# Fitting an antibody to a leucine-rich face of a Streptomyces Immunity 49 protein

Leucines offer a binder plenty of oily surface but no side-chain hydrogen bonds to steer it into place. That is the problem posed by this Immunity 49 family protein from Streptomyces, where a helical patch of leucines is bordered by polar and charged residues. The binder is an antibody Fv. Every structure here is a computer model, and every binding outcome is a prediction drawn from such models, with nothing measured.

Target sequence: MSPDQRLLRVLLADDQVAFERALDERLAQHRAGVGENPAPGTLLPLGAIALAALAVQVHGWDLQTRSAYLPASLLKPPAAIGS

Starting antibody: VH: QVQLVQSGAEVKKPGSSVKVSCKASGGNFNEDIIGWVRQAPGQGLEWVGSVLPAPGKPNYARKFQGRVTITADKSSNIAYMELTSLRFEDTAVYYCARYEVGLSVSPDPSFYLYMDVWGQGTTVTVSS VL: QSALTQPPSASGSPGQSVTISCTGTYNDVGDYAVISWYQQHAGKVPKLMIFEVSKRPSGVPDRFSGSKSGNTASLTVSGLQAEDEADYYCSSGDFPLLSWVFGGGTKLTVL

The two are predicted to dock like this:
Amino acid sequence: MSPDQRLLRVLLADDQVAFERALDERLAQHRAGVGENPAPGTLLPLGAIALAALAVQVHGWDLQTRSAYLPASLLKPPAAIGS
Amino acid sequence: QVQLVQSGAEVKKPGSSVKVSCKASGGNFNEDIIGWVRQAPGQGLEWVGSVLPAPGKPNYARKFQGRVTITADKSSNIAYMELTSLRFEDTAVYYCARYEVGLSVSPDPSFYLYMDVWGQGTTVTVSS
Amino acid sequence: QSALTQPPSASGSPGQSVTISCTGTYNDVGDYAVISWYQQHAGKVPKLMIFEVSKRPSGVPDRFSGSKSGNTASLTVSGLQAEDEADYYCSSGDFPLLSWVFGGGTKLTVL
């Protein structure tokens, strides 16, 4: 199971604290990997970015995670969410 | 490893309601997505709706909107499908199934679903 | 309108190959959706045969293969055996909407 697939499994549960902890760990792993031997196409953690956006969309969470990889607008639910 | 066991067969009159249960064992129910599929005699598979048990958020096929309620009880690991205002054409085998969710990041991030575990089915017969 | 179109029937003789098609539109299941295939013998529960377009679960024979080109997914059954006689359904699901669609099904007959 890939790291992103594992993070997806955590997302499915209704536990924002657990998700954000797993997200922080995933972003740290990415940062460490890029710093040692960067390869083309590995500069952005596209899976983790998609999962953070998905978490906001599915749960309506206001994510507290801060990272240069995560745009600020992605971390908050839309102001007007239809019921 | 994951198993889904459904409630027993039901015989119902038109205009009444039925509630089918689906108990999950093995795995982690809070991370499971449960879908409901029916099959009328001699017909194909028809999606009824799905529920994400942890948030409890369902989605229903348009055909069943207003008549179906799909819920999940995280404490008992049981999902339910209730269908109201029963008609003769609602006679079918009703299955629950667990979705597995995957992420593909190439070429662009996308999420996909497939039903990897199925319950044994519950026959609902609507007759006068 | 979200529909996956399958031929209603297909047939082949033992040892031959048969391909079952599943056609949708970009907006229905699109190239973003991942097709899965289910086998159902008469009176039995459906069984997952192919997921993620071409992957086989453990225990599914390698004579079952899947592919996709454009808006058409294909299930190929090679080395046809009598036990392959069943109904076959393609499907796709959208997450996070949790919407789902099945094709109409194909009855595979082994001659």

H: and L: mark the heavy and light chains, each numbered sequentially, and residues without a prefix belong to the target. Each design mutates the template, meaning the best design so far.

At the start, CDR-H3 lays H:L103, H:P109 and H:F111 across the nonpolar patch, while H:E100 forms a salt bridge with R9. From CDR-L3, L:F95 and L:P96 meet the area around L54.

## 1. What does H:I33R/H:L103Y/H:F111V do?

Predicted affinity is lower. In the template, H:I33 grazes L12, H:L103 rests against D4, G47 and L51, and H:F111 covers L8, A50, L51 and L54. The mutant cannot be placed reliably. A charge near a leucine, a bulkier 103 and a smaller 111 are all plausible causes.

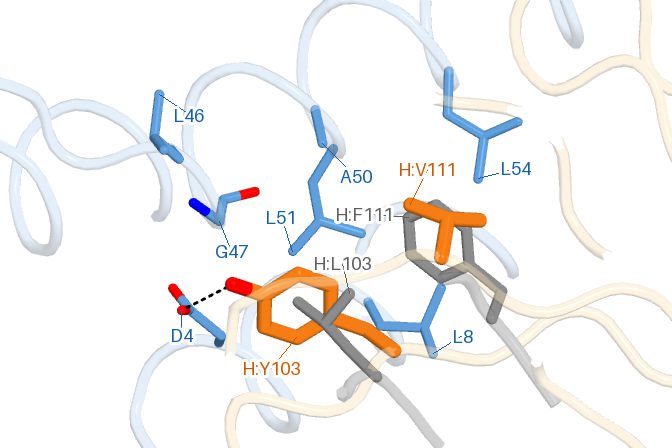
H:L103Y and H:F111V near D4, L8, G47, L51 and L54, with old side chains gray, new ones orange and target residues blue. In every panel, a dashed line is a polar contact in that particular model; the text goes by what most predictions agree on, which may be fewer bonds.

## 2. How does H:L103I compare with the starting antibody?

It is predicted to stabilize the complex. The isoleucine keeps D4 and L51, trades G47 for L8 and adds a backbone hydrogen bond to Q5. Moving the branch closer to the main chain may seat the loop better without sacrificing hydrophobicity. This becomes the template.

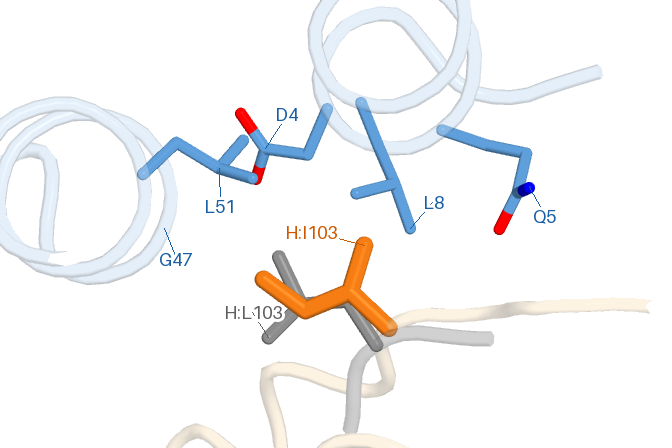
H:L103I with target residues D4, Q5, L8, G47 and L51.

## 3. What happens with H:F111L?

Predicted affinity is much lower. The phenylalanine spans L8, A50, L51 and L54, and with leucine no dependable binding mode emerges. Both are hydrophobic, so the ring's size and flat shape probably matter.

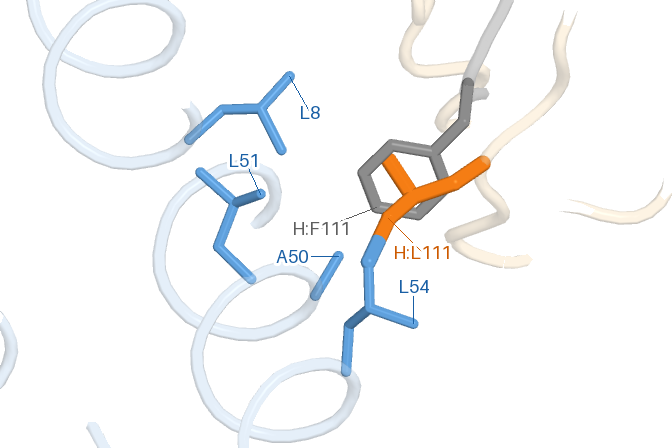
H:F111L with target residues L8, A50, L51 and L54.

## 4. What is the effect of H:N30Q?

Predicted affinity is essentially unchanged, and the template stays. The CDR-H1 asparagine only brushes L12 and A13, and the longer glutamine finds no lasting partner. There seems to be little at stake in this peripheral contact.

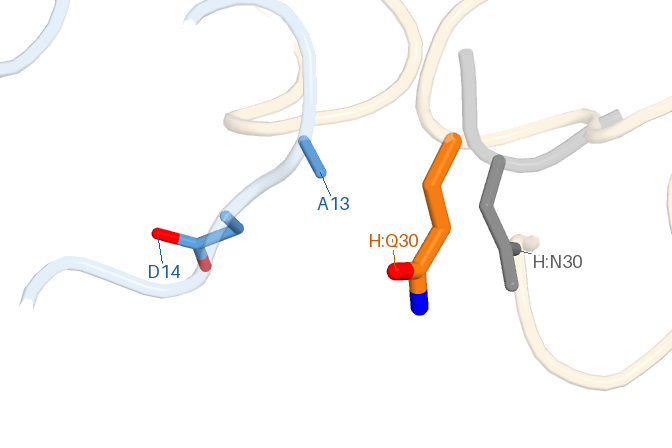
H:N30Q near target residues A13 and D14.

## 5. How does H:V105L/H:F111V/L:F95Y/L:P96F fare?

The set is predicted to destabilize the complex greatly. Before mutation, H:V105 skims D4 and G47, L:F95 touches L12 and L54, and L:P96 meets L54, Q57 and V58. Afterwards the pose is uncertain. Removing the H:F111 ring is a suspect, but its neighbors around L54 change too.

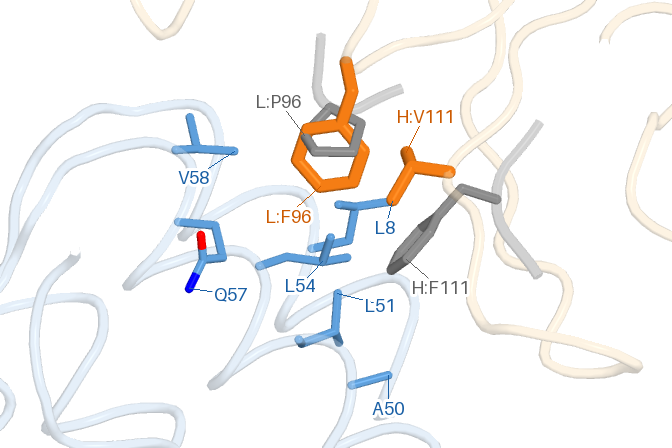
L:P96F and H:F111V with target residues L8, L51, L54, Q57 and V58.

## 6. What follows from H:P53E/H:Y112S/L:F95R?

Predicted affinity falls sharply, and the model settles on no convincing complex. H:P53 has no regular target contact and H:Y112 only grazes Q5, whereas L:F95 lies against L12 and L54. An arginine between leucines could be costly to bury, though the other mutations might disturb their loops.

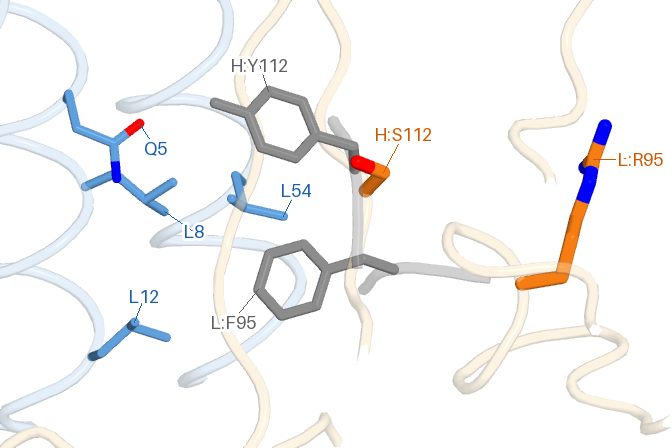
L:F95R and H:Y112S, laid onto the template's pose, near Q5, L8, L12 and L54.

## 7. What does H:N30S/H:L52I/H:G102I/H:F111Q change?

Predicted affinity is far lower, with no trustworthy pose. H:N30, H:L52 and H:G102 make only glancing contacts in the template, near L12, V58 and Q5 respectively. A polar amide replacing H:F111 among the leucines looks the likeliest problem, although it is not tested alone.

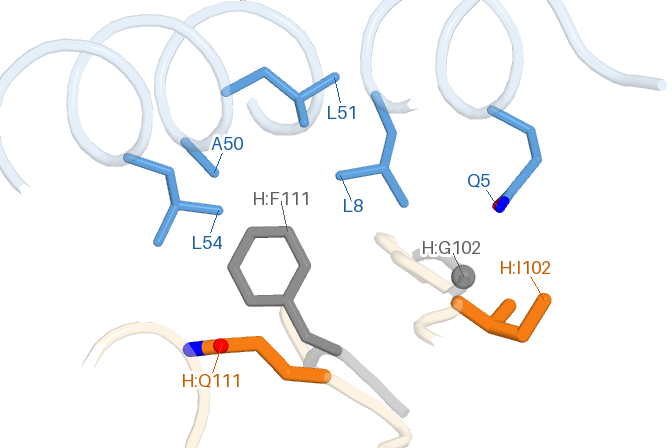
H:F111Q and H:G102I with target residues Q5, L8, A50, L51 and L54.

## 8. Where does H:I103Y take the design?

This mutation is predicted to destabilize the complex severely. Isoleucine fits against D4, L8 and L51 and hydrogen-bonds to Q5 through its backbone, while the tyrosine version has no well-defined position on the target. A space that accepts leucine and isoleucine may be too tight for a phenol ring.

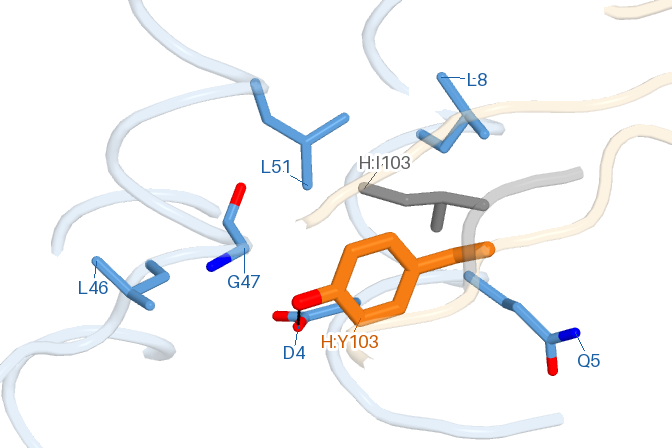
H:I103Y with target residues D4, Q5, L8, G47 and L51.

## 9. What comes of H:P55S?

Predicted affinity is higher. The CDR-H2 proline lightly touches D14 and H59, while the serine sits more firmly against D14. Elsewhere, H:I103 loses contact with L8. A small polar residue plausibly suits an aspartate neighbor, and removing proline may let the loop adjust. The mutation joins the template.

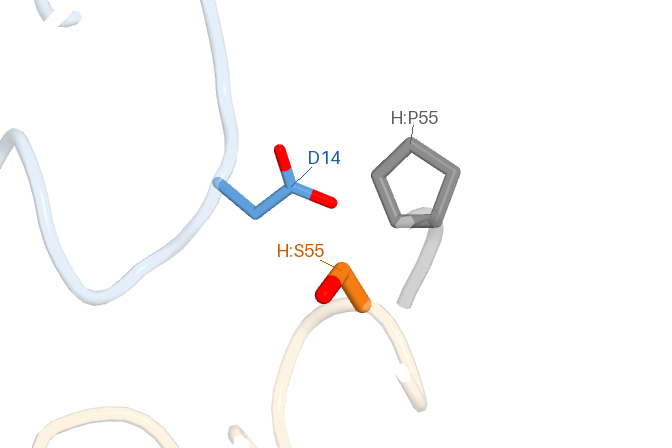
H:P55S beside D14, with the old binder laid onto the new pose.

## 10. What is the effect of H:N30R?

Predicted affinity holds about level, so the template is retained. Like asparagine, arginine merely skims L12 and A13, and its charge finds no partner on the target.

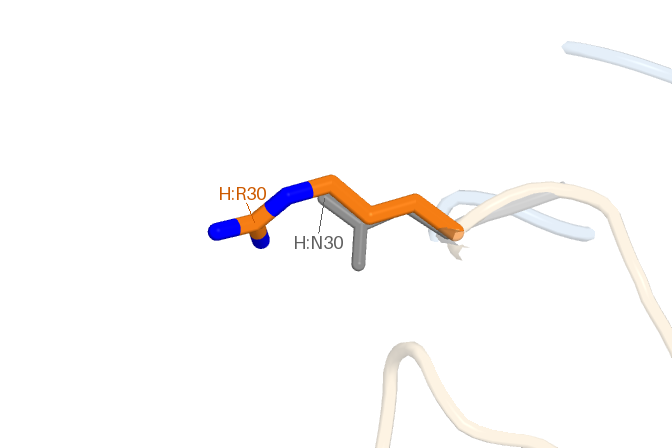
H:N30R, with no target residue close enough to be drawn.

## 11. How does H:E31Y/H:I103V/H:P109F/H:Y112W fare?

Predicted affinity drops steeply. The mutations alter H:E31 against R9, H:I103 against D4, G47 and L51, H:P109 against L46 and A50, and H:Y112 near Q5. No reliable pose remains. Larger aromatics may crowd the interface or reshape CDR-H3, but the effects cannot be separated.

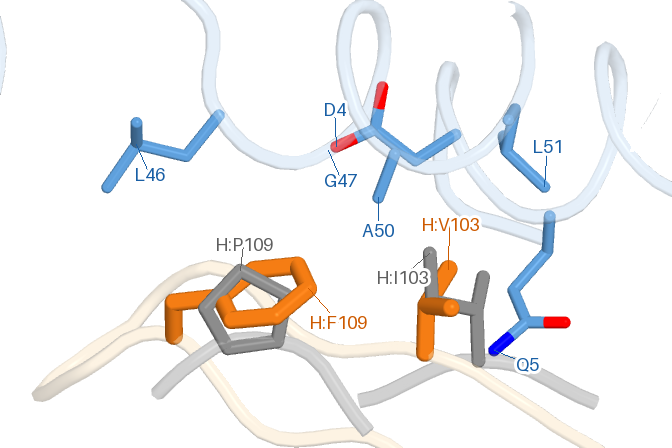
H:I103V and H:P109F with target residues D4, L46, G47, A50 and L51.

## 12. What happens with H:E31I/H:I33Y/H:A54L?

The combination is predicted to destabilize the complex strongly, and leaves its geometry unresolved. In the template, H:E31 contacts R9, H:I33 contacts L12 and H:A54 contacts A13. Losing an acid beside an arginine could hurt, as could adding bulk at either of the other positions.

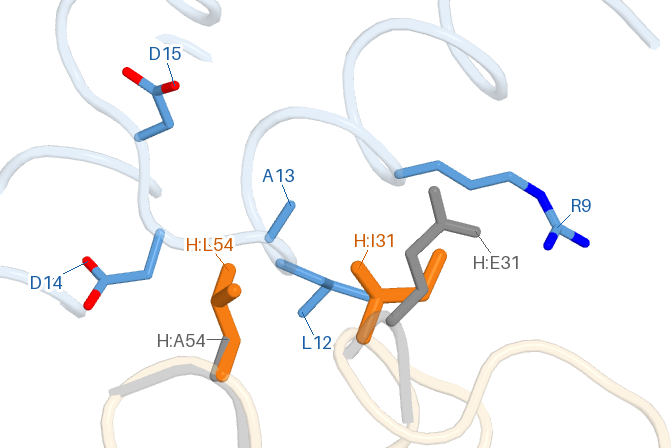
H:A54L and H:E31I, laid onto the template's pose, near R9, L12, A13 and D14.

## 13. What does H:N30R/H:A54G/L:F95L do?

Predicted affinity is higher, and all three mutations enter the template. Position H:30 still grazes L12 and A13. H:G54 exchanges alanine's contact with A13 for faint ones along L12 to D14, and L:L95 keeps L54 but gives up L8 and L12.

These sparser contacts do not explain the gain. H:N30R was neutral alone, which points tentatively to the smaller side chains, but neither is isolated.

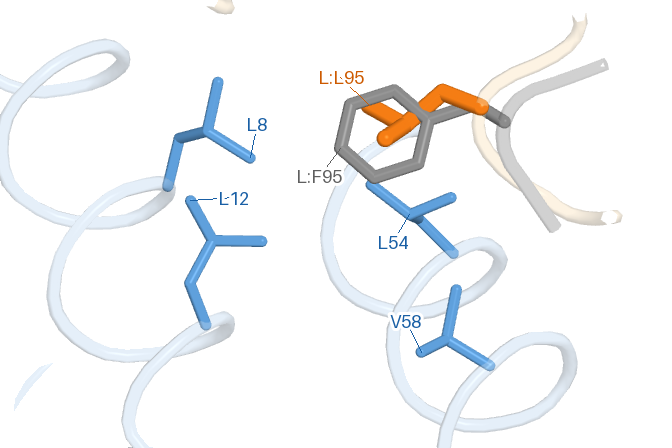
L:F95L with target residues L8, L12, L54 and V58.

## 14. What follows from H:G54A/H:S55K/H:F111R/L:P96Q?

Predicted affinity is much lower. H:A54 regains A13, and H:K55 reaches H59 and forms a salt bridge with D14. However, H:R111 abandons A50, L51 and L54, and L:Q96 keeps Q57 but loses L54.

The losses spread: the hydrogen bonds from H:K57 to the V58 backbone and from the H:I103 backbone to Q5 disappear, as does the contact of H:P109 with L46. A salt bridge at the rim apparently cannot compensate for uncovering the hydrophobic center.

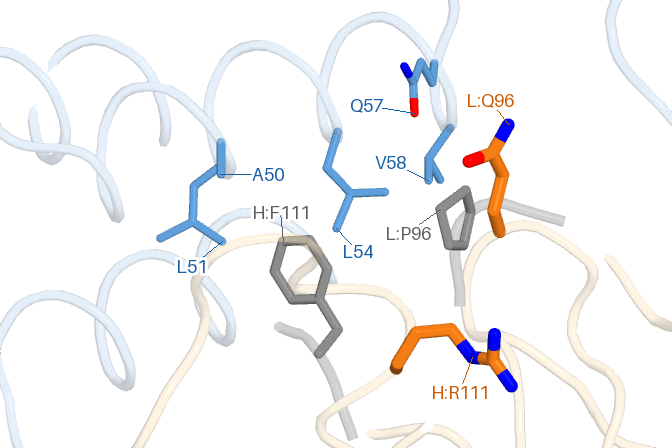
L:P96Q and H:F111R with target residues A50, L51, L54, Q57 and V58.

## 15. How does H:V101A/H:G102R/H:L113I/L:W100E compare?

These mutations are predicted to stabilize the complex, and all are carried forward. H:A101 lets go of L8 but preserves the backbone hydrogen bond to Q5. Where glycine only brushed Q5 and L8, H:R102 lies against Q5. Positions H:113 and L:100 make no steady target contact before or after.

A long polar side chain beside the glutamine is a reasonable source of the gain, though indirect effects from the other mutations are possible.

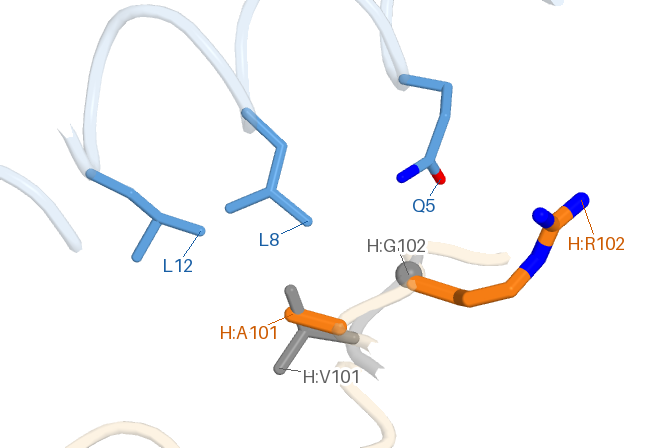
H:V101A and H:G102R with target residues Q5, L8 and L12.

## 16. What comes of H:I33V/H:S110V/L:A33D?

Predicted affinity hardly moves, and the template stands. H:V33 contacts L12 as isoleucine does, while the other two positions stay clear of the target. Elsewhere, H:F111 picks up L8, H:K57 leans on V58, and L:L95 shifts from L54 to L8. These rearrangements seem to bring no net benefit.

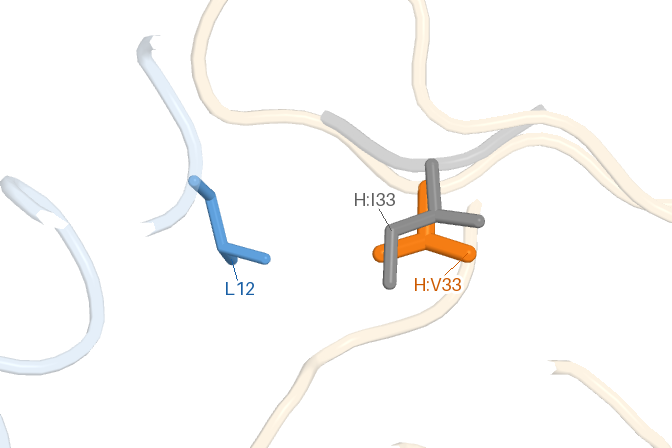
H:I33V beside target residue L12.

## 17. What does H:P53V/H:G56R/H:A101V/L:Y32L change?

Predicted affinity is about the same, so none of these is kept. H:V101 retains the Q5 hydrogen bond and adds contact with L8 and L12, while H:L52 takes over from H:I33 against L12. The other mutated positions make no lasting target contact. The backbone at H:101 may matter more than the choice between alanine and valine.

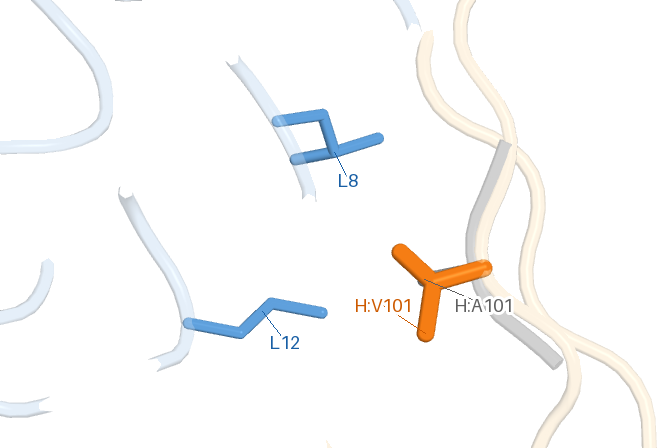
H:A101V with target residues L8 and L12.

## 18. What is the effect of H:D108G?

It is predicted to leave the stability of the complex much as it was, and is not adopted. Although this position lies in CDR-H3, neither aspartate nor glycine engages the target.

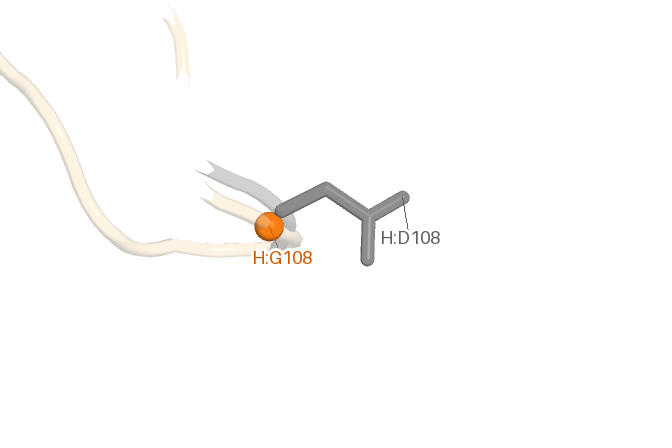
H:D108G, with no target residue close enough to be drawn.

## What does this target want from a binder?

The best design overall is design 15, which carries H:N30R/H:A54G/H:P55S/H:V101A/H:G102R/H:L103I/H:L113I/L:F95L/L:W100E. Its predicted affinity is far higher than the starting antibody's, and its modeled interface is moderately confident.

Final antibody: VH: QVQLVQSGAEVKKPGSSVKVSCKASGGNFREDIIGWVRQAPGQGLEWVGSVLPGSGKPNYARKFQGRVTITADKSSNIAYMELTSLRFEDTAVYYCARYEARISVSPDPSFYIYMDVWGQGTTVTVSS VL: QSALTQPPSASGSPGQSVTISCTGTYNDVGDYAVISWYQQHAGKVPKLMIFEVSKRPSGVPDRFSGSKSGNTASLTVSGLQAEDEADYYCSSGDLPLLSEVFGGGTKLTVL

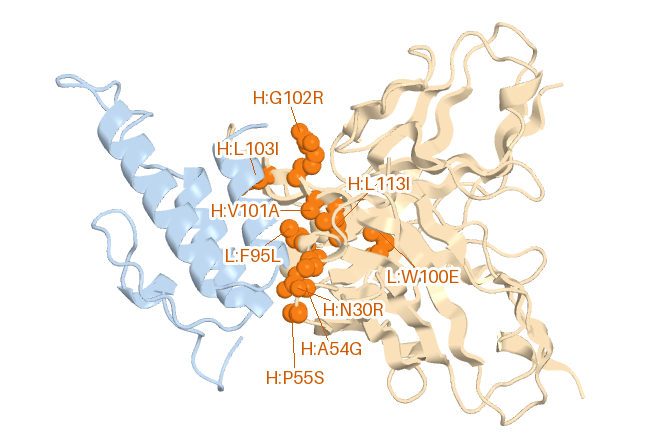
The final complex, with the target pale blue, the binder pale orange and side chains that differ from the start as orange spheres.

The predictions favor a closely fitted hydrophobic center. They support phenylalanine at H:111, over A50, L51 and L54, and isoleucine at H:103, against D4, G47 and L51. With less direct evidence, they favor keeping H:P109 on L46 and A50, L:L95 and L:P96 on L54, and isoleucine or valine at H:33 beside L12.

Around that center, the favored design is largely polar. The backbones of H:A101 and H:I103 hydrogen-bond to Q5, with H:R102 alongside. H:E31 meets R9, the small H:S55 meets D14, and H:K57 hydrogen-bonds to the V58 backbone. Positions H:30 and H:108 tolerate the single mutations tried.

The predictions argue most clearly against tyrosine at H:103 and against replacing the H:F111 ring, even with leucine. They also caution against putting charged or polar side chains onto the leucine patch, although that evidence comes from combined mutations.